The target is a Chloroflexota bacterium antitoxin of the prevent-host-death family (type II toxin-antitoxin system), possibly a single domain of it: MEHVIPSGALRRQPGICLARAAQGETFVVLRHGRPIAILRPPRDEDVTERRSATLLWRNLRELLSEGQRKALLITWYGMGTAVLEPLPSNWEEGDEL

The starting binder is an antibody Fv with a heavy chain (HC) and a light chain (LC): VH: EVKLVESGPELKKPGETVKISCKASGFTSDYTVINWVKQAPGKGLKWMGWIDVNTGEPTYADDFKGRFAFSLETSASTAYLQINNLKNEDTATYFCARANRMVKPLNYWGQGTTLTVSS VL: DIVMTQAPATLSVTPGDRVSLSCRASQSVDYYLYWYQQKSHESPRLLLKYISTPASGIPSRFSGSGSGSDFTLTINSVEPEDVGMYYCQNTYTSSHTFGGGTKLEIK

Here is the predicted structure of the unmutated complex.
């Protein structure tokens, strides 16, 4: 199930957003109304760098910037809860200039 | 530049079939859907459904499950709306509109095809 | 299906007026709320997405607000070229329902 979510909502309620991702939901993260990244469920085959979920409210801008460049496994109390990753390479903005 | 160009006006009688085309600037995204929207004369917009340009899988709004069929000709970058067994209430302008299925707003619209069904 | 109710049906204004158009959903639609403008004899165009985000090229006089099931499009200084129909739409469910529209006209 795909949803859109403003980055501020991710910072305000990171636990809820991570729990929803762990339950199978995929989010298109928006900043200033523009898609910037995907937050999705972790998969067994994911091999990626790990980052603490505390960064969602402590340093969200930097976490999102990194997640726009490479996939990151977000961990909560040591458990992989979600993957933050770049938009797919063939992403259509849909709002062309 | 994204552009959607629809086929020209149609004048039909009840019981006939029409096929409206929507030529797009390439189907280049894994996420592209072509939506169809009906607007009867003097009425508002009514979403008919969409077709995924990569899988060819159509999704129809409930009111359009039956006589309506969406299809693609990917070699021609063209989507089609076919309406069978035409009725007077099918008189409307039909728009195609392109979206990314993951975020969904209708960013690009065709110019509309007017269909008149009359005895 | 989620029912989208727009009010008023017609809004007659003078250029320069600040106006507000209402859109109410029969249930919460989260951030899946969009506004479209349709001028006479034209195709619709996207005005606002995700409640309040302007689409590319949309003048700053158009703004959106609201949450859950109650939404407003505001035009802070109406211009003559703004005449036309305004539609809200949700995509929260698989049935992407439009509101009935509000006609904006100049007195």
């Amino acid at each position: 199930m795909e949803h859109v979510i403003p980055s501020g909502a991710l910072r305000r309620q990171p636990g809820i957003c991570l729990a929803r991702a762990a339950q199978g939901e995929t989010f298109v993260v928006l900043r200033h109304g523009r898609p910037i990244a995907i937050l999705r469920p972790p998969r067994d085959e994911d091999v990626t760098e790990r980052r603490s979920a505390t960064l969602l409210w402590r340093n969200l801008r930097e976490l999102l910037s990194e997640g726009q460049r490479k996939a990151l496994l977000i961990t909560w109390y040591g458990m992989g809860t979600a993957v933050l990753e770049p938009l797919p390479s063939n992403w259509e903005e849909g709002d062309e200039l | 530049e994204v552009k959607l160009v629809e086929s020209g006006p149609e004048l039909k009688k009840p019981g006939e079939t029409v096929k409206i085309s929507c030529k797009a600037s390439g189907f280049t995204s894994d996420y592209t859907v072509i939506n169809w929207v009906k607007q009867a004369p003097g009425k508002g917009l009514k979403w008919m459904g969409w077709i995924d340009v990569n899988t060819g899988e159509p999704t129809y709004a409930d009111d359009f499950k039956g006589r309506f069929a969406f299809s693609l000709e990917t070699s021609a970058s063209t989507a089609y709306l076919q309406i069978n067994n035409l009725k007077n209430e099918d008189t409307a302008t039909y728009f195609c509109a392109r979206a990314n299925r993951m975020v969904k707003p209708l960013n690009y619209w065709g110019q509309g095809t007017t269909l008149t069904v009359s005895s | 299906d989620i029912v989208m109710t727009q009010a008023p049906a017609t809004l007659s204004v003078t250029p320069g007026d600040r106006v507000s158009l209402s859109c109410r959903a029969s249930q919460s639609v989260d951030y899946y709320l969009y506004w479209y403008q349709q001028k006479s004899h034209e195709s619709p165009r996207l005005l606002l997405k995700y409640i309040s985000t302007p689409a590319s090229g949309i003048p700053s006089r158009f703004s959106g607000s609201g949450s859950g099931s109650d939404f407003t499009l505001t035009i802070n200084s109406v211009e003559p070229e703004d005449v036309g129909m305004y539609y809200c739409q949700n995509t929260y469910t698989s049935s992407h329902t439009f509101g009935g529209g509000t006609k904006l006209e100049i007195k």

The site combines the target's strand residues E2, H3, V4, P6, V28 and L30 with G33 and an acidic loop that includes W91, E92, D95 and E96. Binder residues are marked HC or LC and numbered sequentially along each chain; unmarked residues are the target's. All structures and binding effects come from a computer model, not from experiment. Each mutant is made from, and compared with, the best design so far, called the template.

HC D30, in CDR-H1, hydrogen bonds to N90 and rests against it. What does HC D30E do?

Result: Predicted affinity is about the same. The longer glutamate only grazes N90, which suggests that the hydrogen bond contributes little.

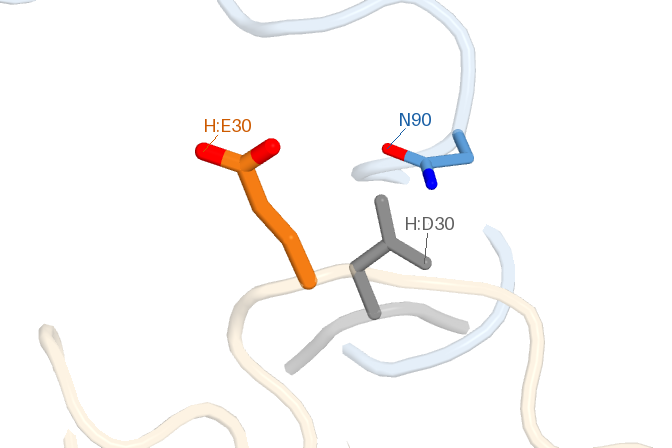
HC D30E beside N90, with the old side chain in gray, the new one in orange and target residues in blue. Throughout, dashed lines are the polar contacts of just the one model drawn; some don't hold up in repeat predictions, and the text doesn't count them.

HC Y108, in CDR-H3, lies against G94 and E96 and hydrogen bonds to the E96 backbone. How does HC Y108F fare?

Result: The mutant scores level with the template. Phenylalanine keeps the contact with G94 but loses E96, and HC N107 no longer packs against G94. The hydroxyl appears dispensable.

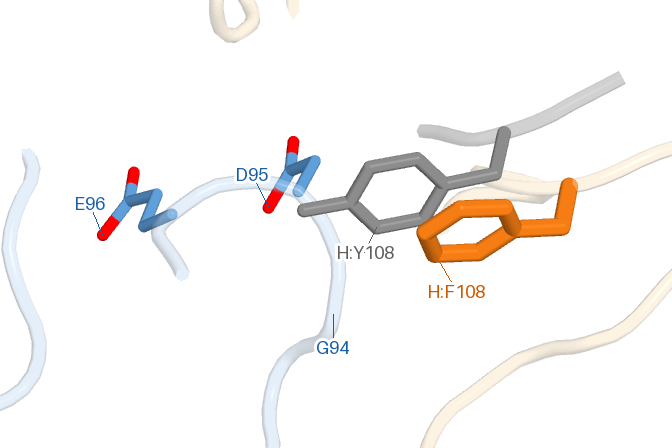
HC Y108F with G94, D95 and E96.

HC N100, in CDR-H3, touches W91 and hydrogen bonds to the E92 backbone. What happens with HC N100D?

Result: Computed binding goes down sharply, and the model finds no reliable pose. Aspartate has nearly the same shape, but it lacks the amide's hydrogen bond donor and brings negative charge to an acidic loop. Either could explain the loss.

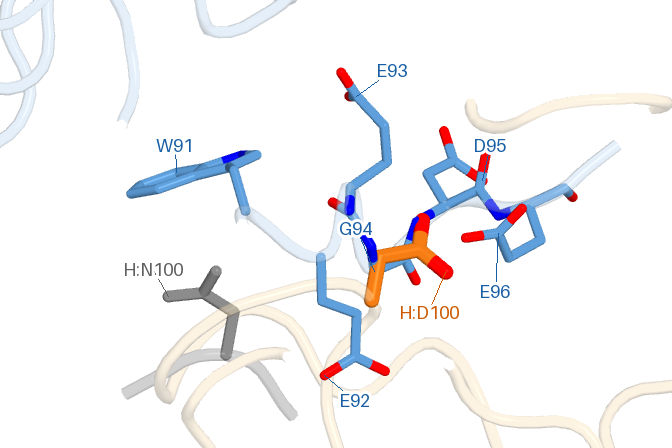
HC N100D, overlaid on the template's pose, with the loop from W91 to E96.

HC Y31, in CDR-H1, contacts P88 and W91, while LC Y50, in CDR-L2, covers V4 and L30. What comes of pairing HC Y31E with LC Y50I?

Result: The calculation strongly disfavors the pair and cannot place the antibody with confidence. Both substitutions take an aromatic ring off nonpolar target residues, and their effects cannot be separated.

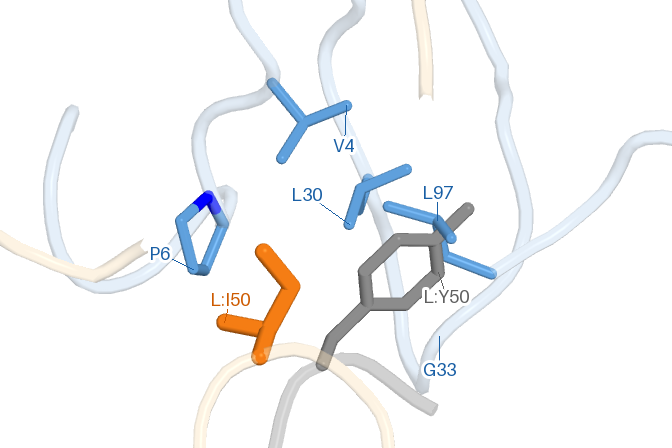
LC Y50I with V4, P6, L30, G33 and L97.

What does LC Y50G do alone to the position that covers V4 and L30?

Result: Predicted affinity falls steeply, with no dependable pose. Glycine leaves no side chain to cover this hydrophobic patch and may also loosen the loop.

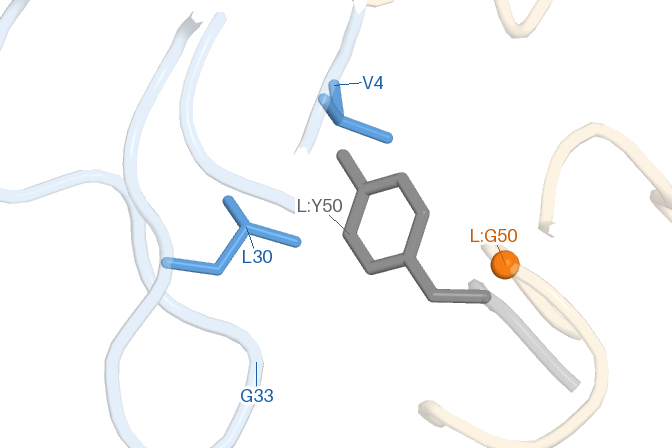
LC Y50G with V4, L30 and G33.

And what about LC Y50T, which sets a small, branched side chain in place of the ring over V4 and L30?

Result: This mutant scores far below the template, and its pose is uncertain. Threonine has a hydroxyl and a methyl group, but probably lacks the reach and broad face of tyrosine.

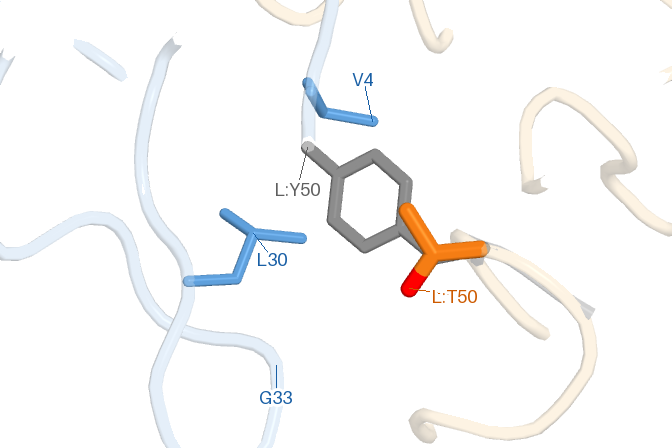
LC Y50T with V4, L30 and G33.

LC Y32, in CDR-L1, packs against H3 and V4 and hydrogen bonds to H3 and the V4 backbone. What is the effect of LC Y32T?

Result: Computed binding goes up greatly, and this mutant becomes the template. Threonine itself only brushes V4, but contacts appear elsewhere: HC K104 hydrogen bonds to the E2 backbone, LC D30 forms a salt bridge with R20, and LC Y31 meets A9. Despite its own contacts, the bulky tyrosine may have kept its neighbors from settling onto the target.

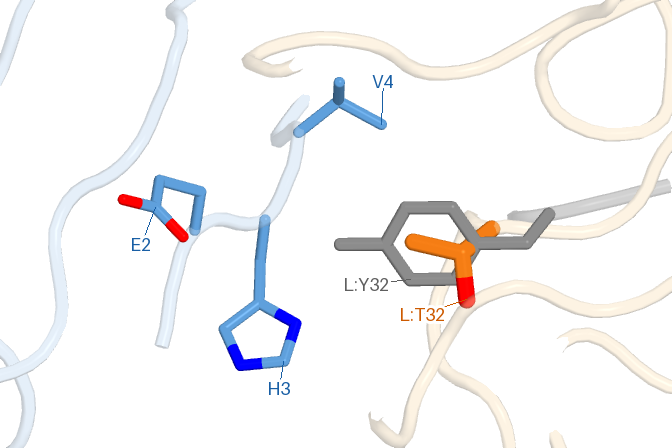
LC Y32T with E2, H3 and V4.

HC M102, in CDR-H3, sits against E2, V28 and W91, and LC T32 lightly touches V4. How does HC M102F fare together with LC T32Y?

Result: Predicted affinity drops a long way, and no trustworthy pose emerges. Restoring the tyrosine undoes the previous gain, which could account for much of the drop. A rigid phenylalanine may also fit less well than flexible methionine, but it is not tested alone.

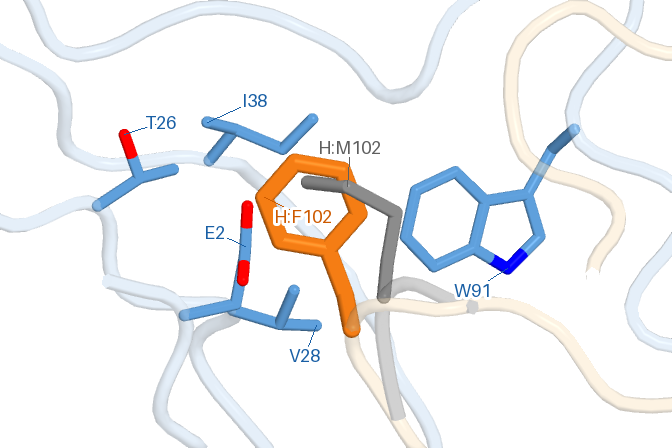
HC M102F with E2, T26, V28, I38 and W91.

HC R98, at the base of CDR-H3, forms a salt bridge with E92, and LC Y92, in CDR-L3, leans on H3. What follows from HC R98P with LC Y92F?

Result: The pair is heavily disfavored by the calculation, which settles on no clear pose. Proline removes the positive charge and could distort CDR-H3, making it a likelier cause than the lost hydroxyl, though neither substitution is isolated.

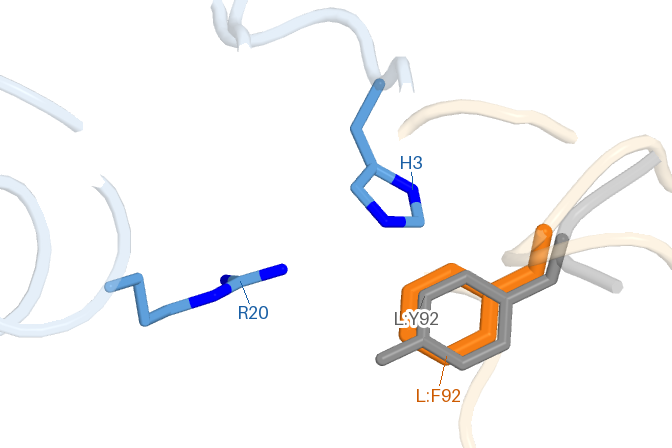
LC Y92F, overlaid on the template's pose, with H3 and R20.

HC R98K puts a different basic residue opposite E92, the arginine's salt bridge partner. How does it compare?

Result: Computed binding holds steady. Lysine makes the same salt bridge, so the charge seems to matter more than the group that carries it.

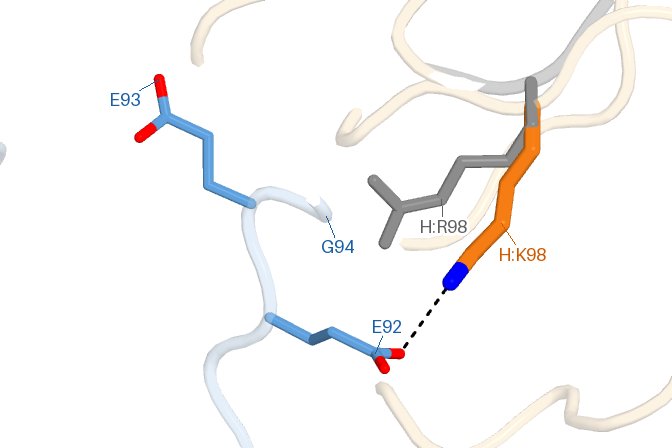
HC R98K with E92, E93 and G94.

HC V103, in CDR-H3, nestles among V4, V28 and W91, while HC Y108 now touches G94 and hydrogen bonds to its backbone. What do HC V103Y and HC Y108N do together?

Result: The mutant scores well below the template. HC Y103 contacts E93 instead of the hydrophobic cluster, HC N108 hardly reaches G94, and LC Y31 loses A9. Tyrosine is plausibly too large for the valine's space, although the ring lost from HC 108 may share the blame.

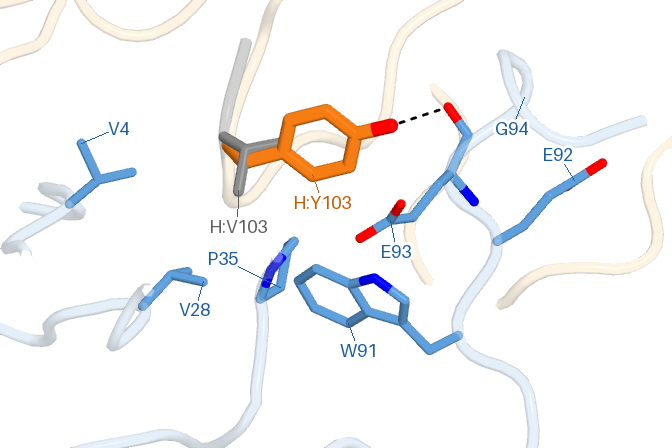
HC V103Y with V4, V28, P35 and the loop from W91 to G94.

HC N107, in CDR-H3, hydrogen bonds to the E93 backbone in the template. What does HC N107S change?

Result: Predicted affinity barely moves. Serine gives up that bond and rests against G94, so the asparagine does not seem essential.

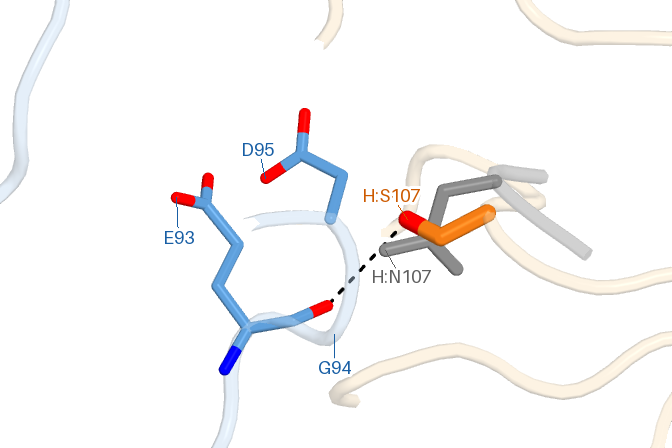
HC N107S with E93, G94 and D95.

HC T28, in CDR-H1, skims E92, and LC T53, in CDR-L2, contacts G33. How does the combination of HC T28H and LC T53Y score?

Result: It comes out about even with the template. HC H28 makes no lasting contact, while LC Y53 touches H32 as well as G33. Both positions probably lie at the rim, where larger side chains fit without adding much.

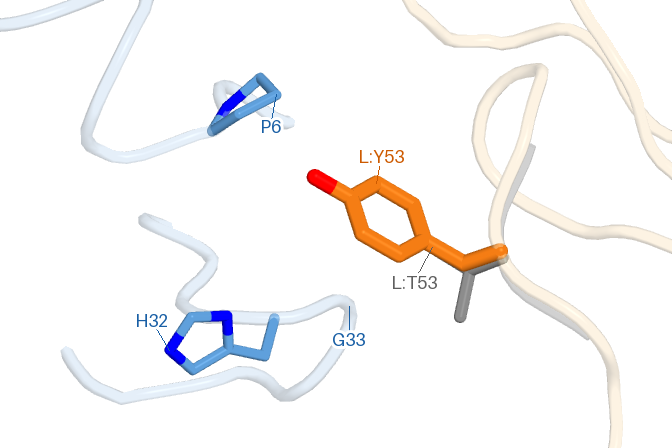
LC T53Y with P6, H32 and G33.

LC D30, in CDR-L1, forms the salt bridge with R20, and LC Y50 now covers V4, L30 and G33 and hydrogen bonds to E93. What happens with LC D30I plus LC Y50D?

Result: Computed binding falls drastically, leaving no credible pose. The earlier LC Y50 mutants suggest that losing the ring is enough, and aspartate near E93 could add repulsion. The cost of breaking the R20 salt bridge remains unknown.

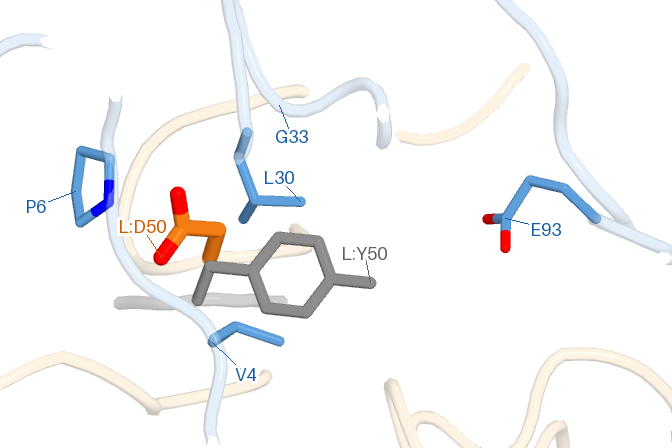
LC Y50D with V4, P6, L30, G33 and E93.

HC N107 bonds to the E93 backbone, and LC T32 just reaches V4. What comes of HC N107G with LC T32D?

Result: Predicted affinity rises, and both substitutions enter the template. LC D32 hydrogen bonds to H3 and the V4 backbone, as the original tyrosine did, but with much less bulk. HC G107 only grazes G94 and D95. HC Y108 shifts its backbone-directed hydrogen bond from G94 to E96, and both it and LC L46 gain contact with D95. The aspartate's bonds, the room left by glycine, or both may be responsible.

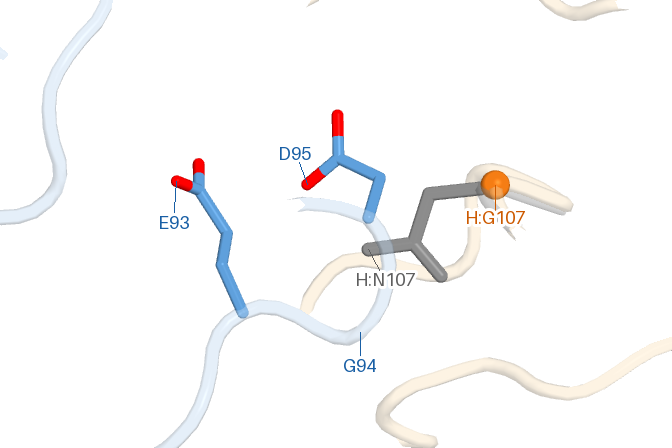
HC N107G with E93, G94 and D95.

HC P105, in CDR-H3, makes faint contact with G94. What is the effect of HC P105F?

Result: The mutant scores above the template and replaces it. Phenylalanine lies along E93, G94 and D95. LC Y50 gains packing against G33 and E93, and the LC Y92 backbone hydrogen bonds to H3, while LC D32 loses its bond to H3. The ring likely fills space that proline left open, helped by the absence of a side chain on G94.

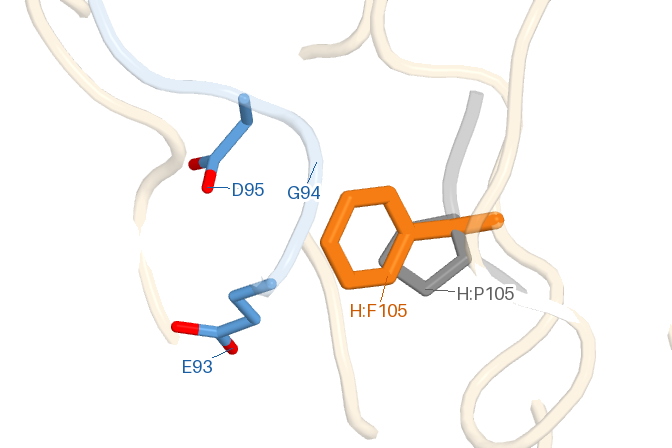
HC P105F with E93, G94 and D95.

HC Y108 contacts G94 and D95 and bonds to the E96 backbone; LC Y50 spans V4, L30, G33 and E93 and hydrogen bonds to E93. How do HC Y108W and LC Y50T fare together?

Result: Computed binding goes down by a wide margin. HC W108 keeps the backbone bond and spreads over E92, G94, D95 and E96, but LC T50 retains only L30. HC D30 gains packing against N90, and LC L46 loses D95. Since LC Y50T was strongly disfavored alone, it is the probable cause, and the value of the tryptophan stays unresolved.

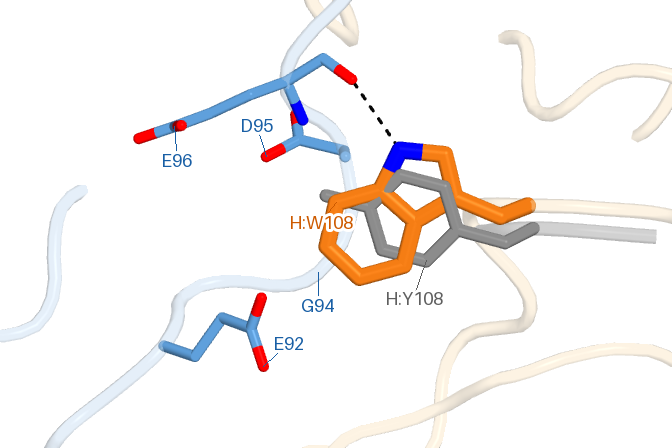
HC Y108W with E92, G94, D95 and E96.

HC D30 still hydrogen bonds to N90. What does HC D30T do?

Result: The calculation shows no real preference, and the template stays. Threonine also bonds to N90. As with glutamate, the position appears tolerant, and it seems not to need a charge.

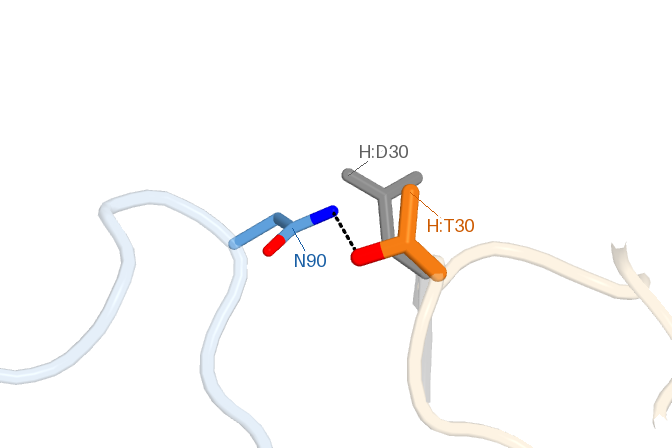
HC D30T beside N90.

The best design overall carries LC Y32D, HC P105F and HC N107G. It scores far above the starting antibody and has a confidently predicted interface: VH: EVKLVESGPELKKPGETVKISCKASGFTSDYTVINWVKQAPGKGLKWMGWIDVNTGEPTYADDFKGRFAFSLETSASTAYLQINNLKNEDTATYFCARANRMVKFLGYWGQGTTLTVSS VL: DIVMTQAPATLSVTPGDRVSLSCRASQSVDYDLYWYQQKSHESPRLLLKYISTPASGIPSRFSGSGSGSDFTLTINSVEPEDVGMYYCQNTYTSSHTFGGGTKLEIK

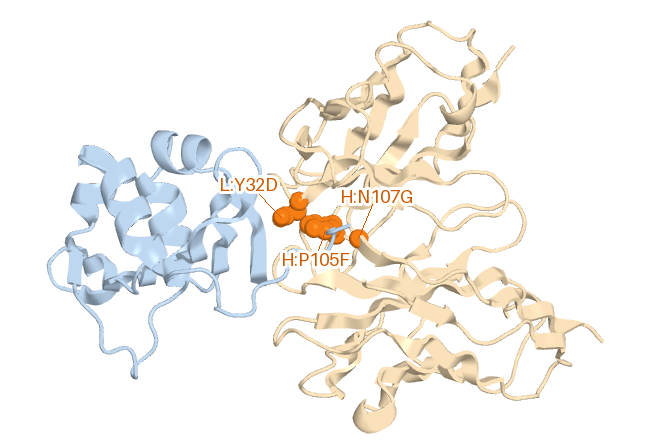
The final complex, with the target in pale blue, the binder in pale orange and side chains that differ from the start as orange spheres.

So what does this target want from a binder? The predictions favor a hydrophobic core, with HC M102 and HC V103 against V28 and W91, and HC V103 and LC Y50 covering V4. LC Y50 also reaches L30, G33 and E93, and every mutant that replaces it scores far lower. Larger aromatics at HC 102 and HC 103 appear only in disfavored pairs, so they call for caution.

Along the acidic loop, the favored pattern is arginine or lysine at HC 98 for E92, neutral asparagine at HC 100, phenylalanine at HC 105 and an aromatic ring at HC 108, with LC K49 pairing with E93 and D95. Aspartate at HC 100 is best avoided, and proline at HC 98 is suspect. Beside H3 and V4, the calculation prefers a small polar residue at LC 32 to tyrosine, apparently letting HC K104 reach E2 and LC D30 reach R20. HC 28, HC 30, HC 107 and LC 53 look more forgiving.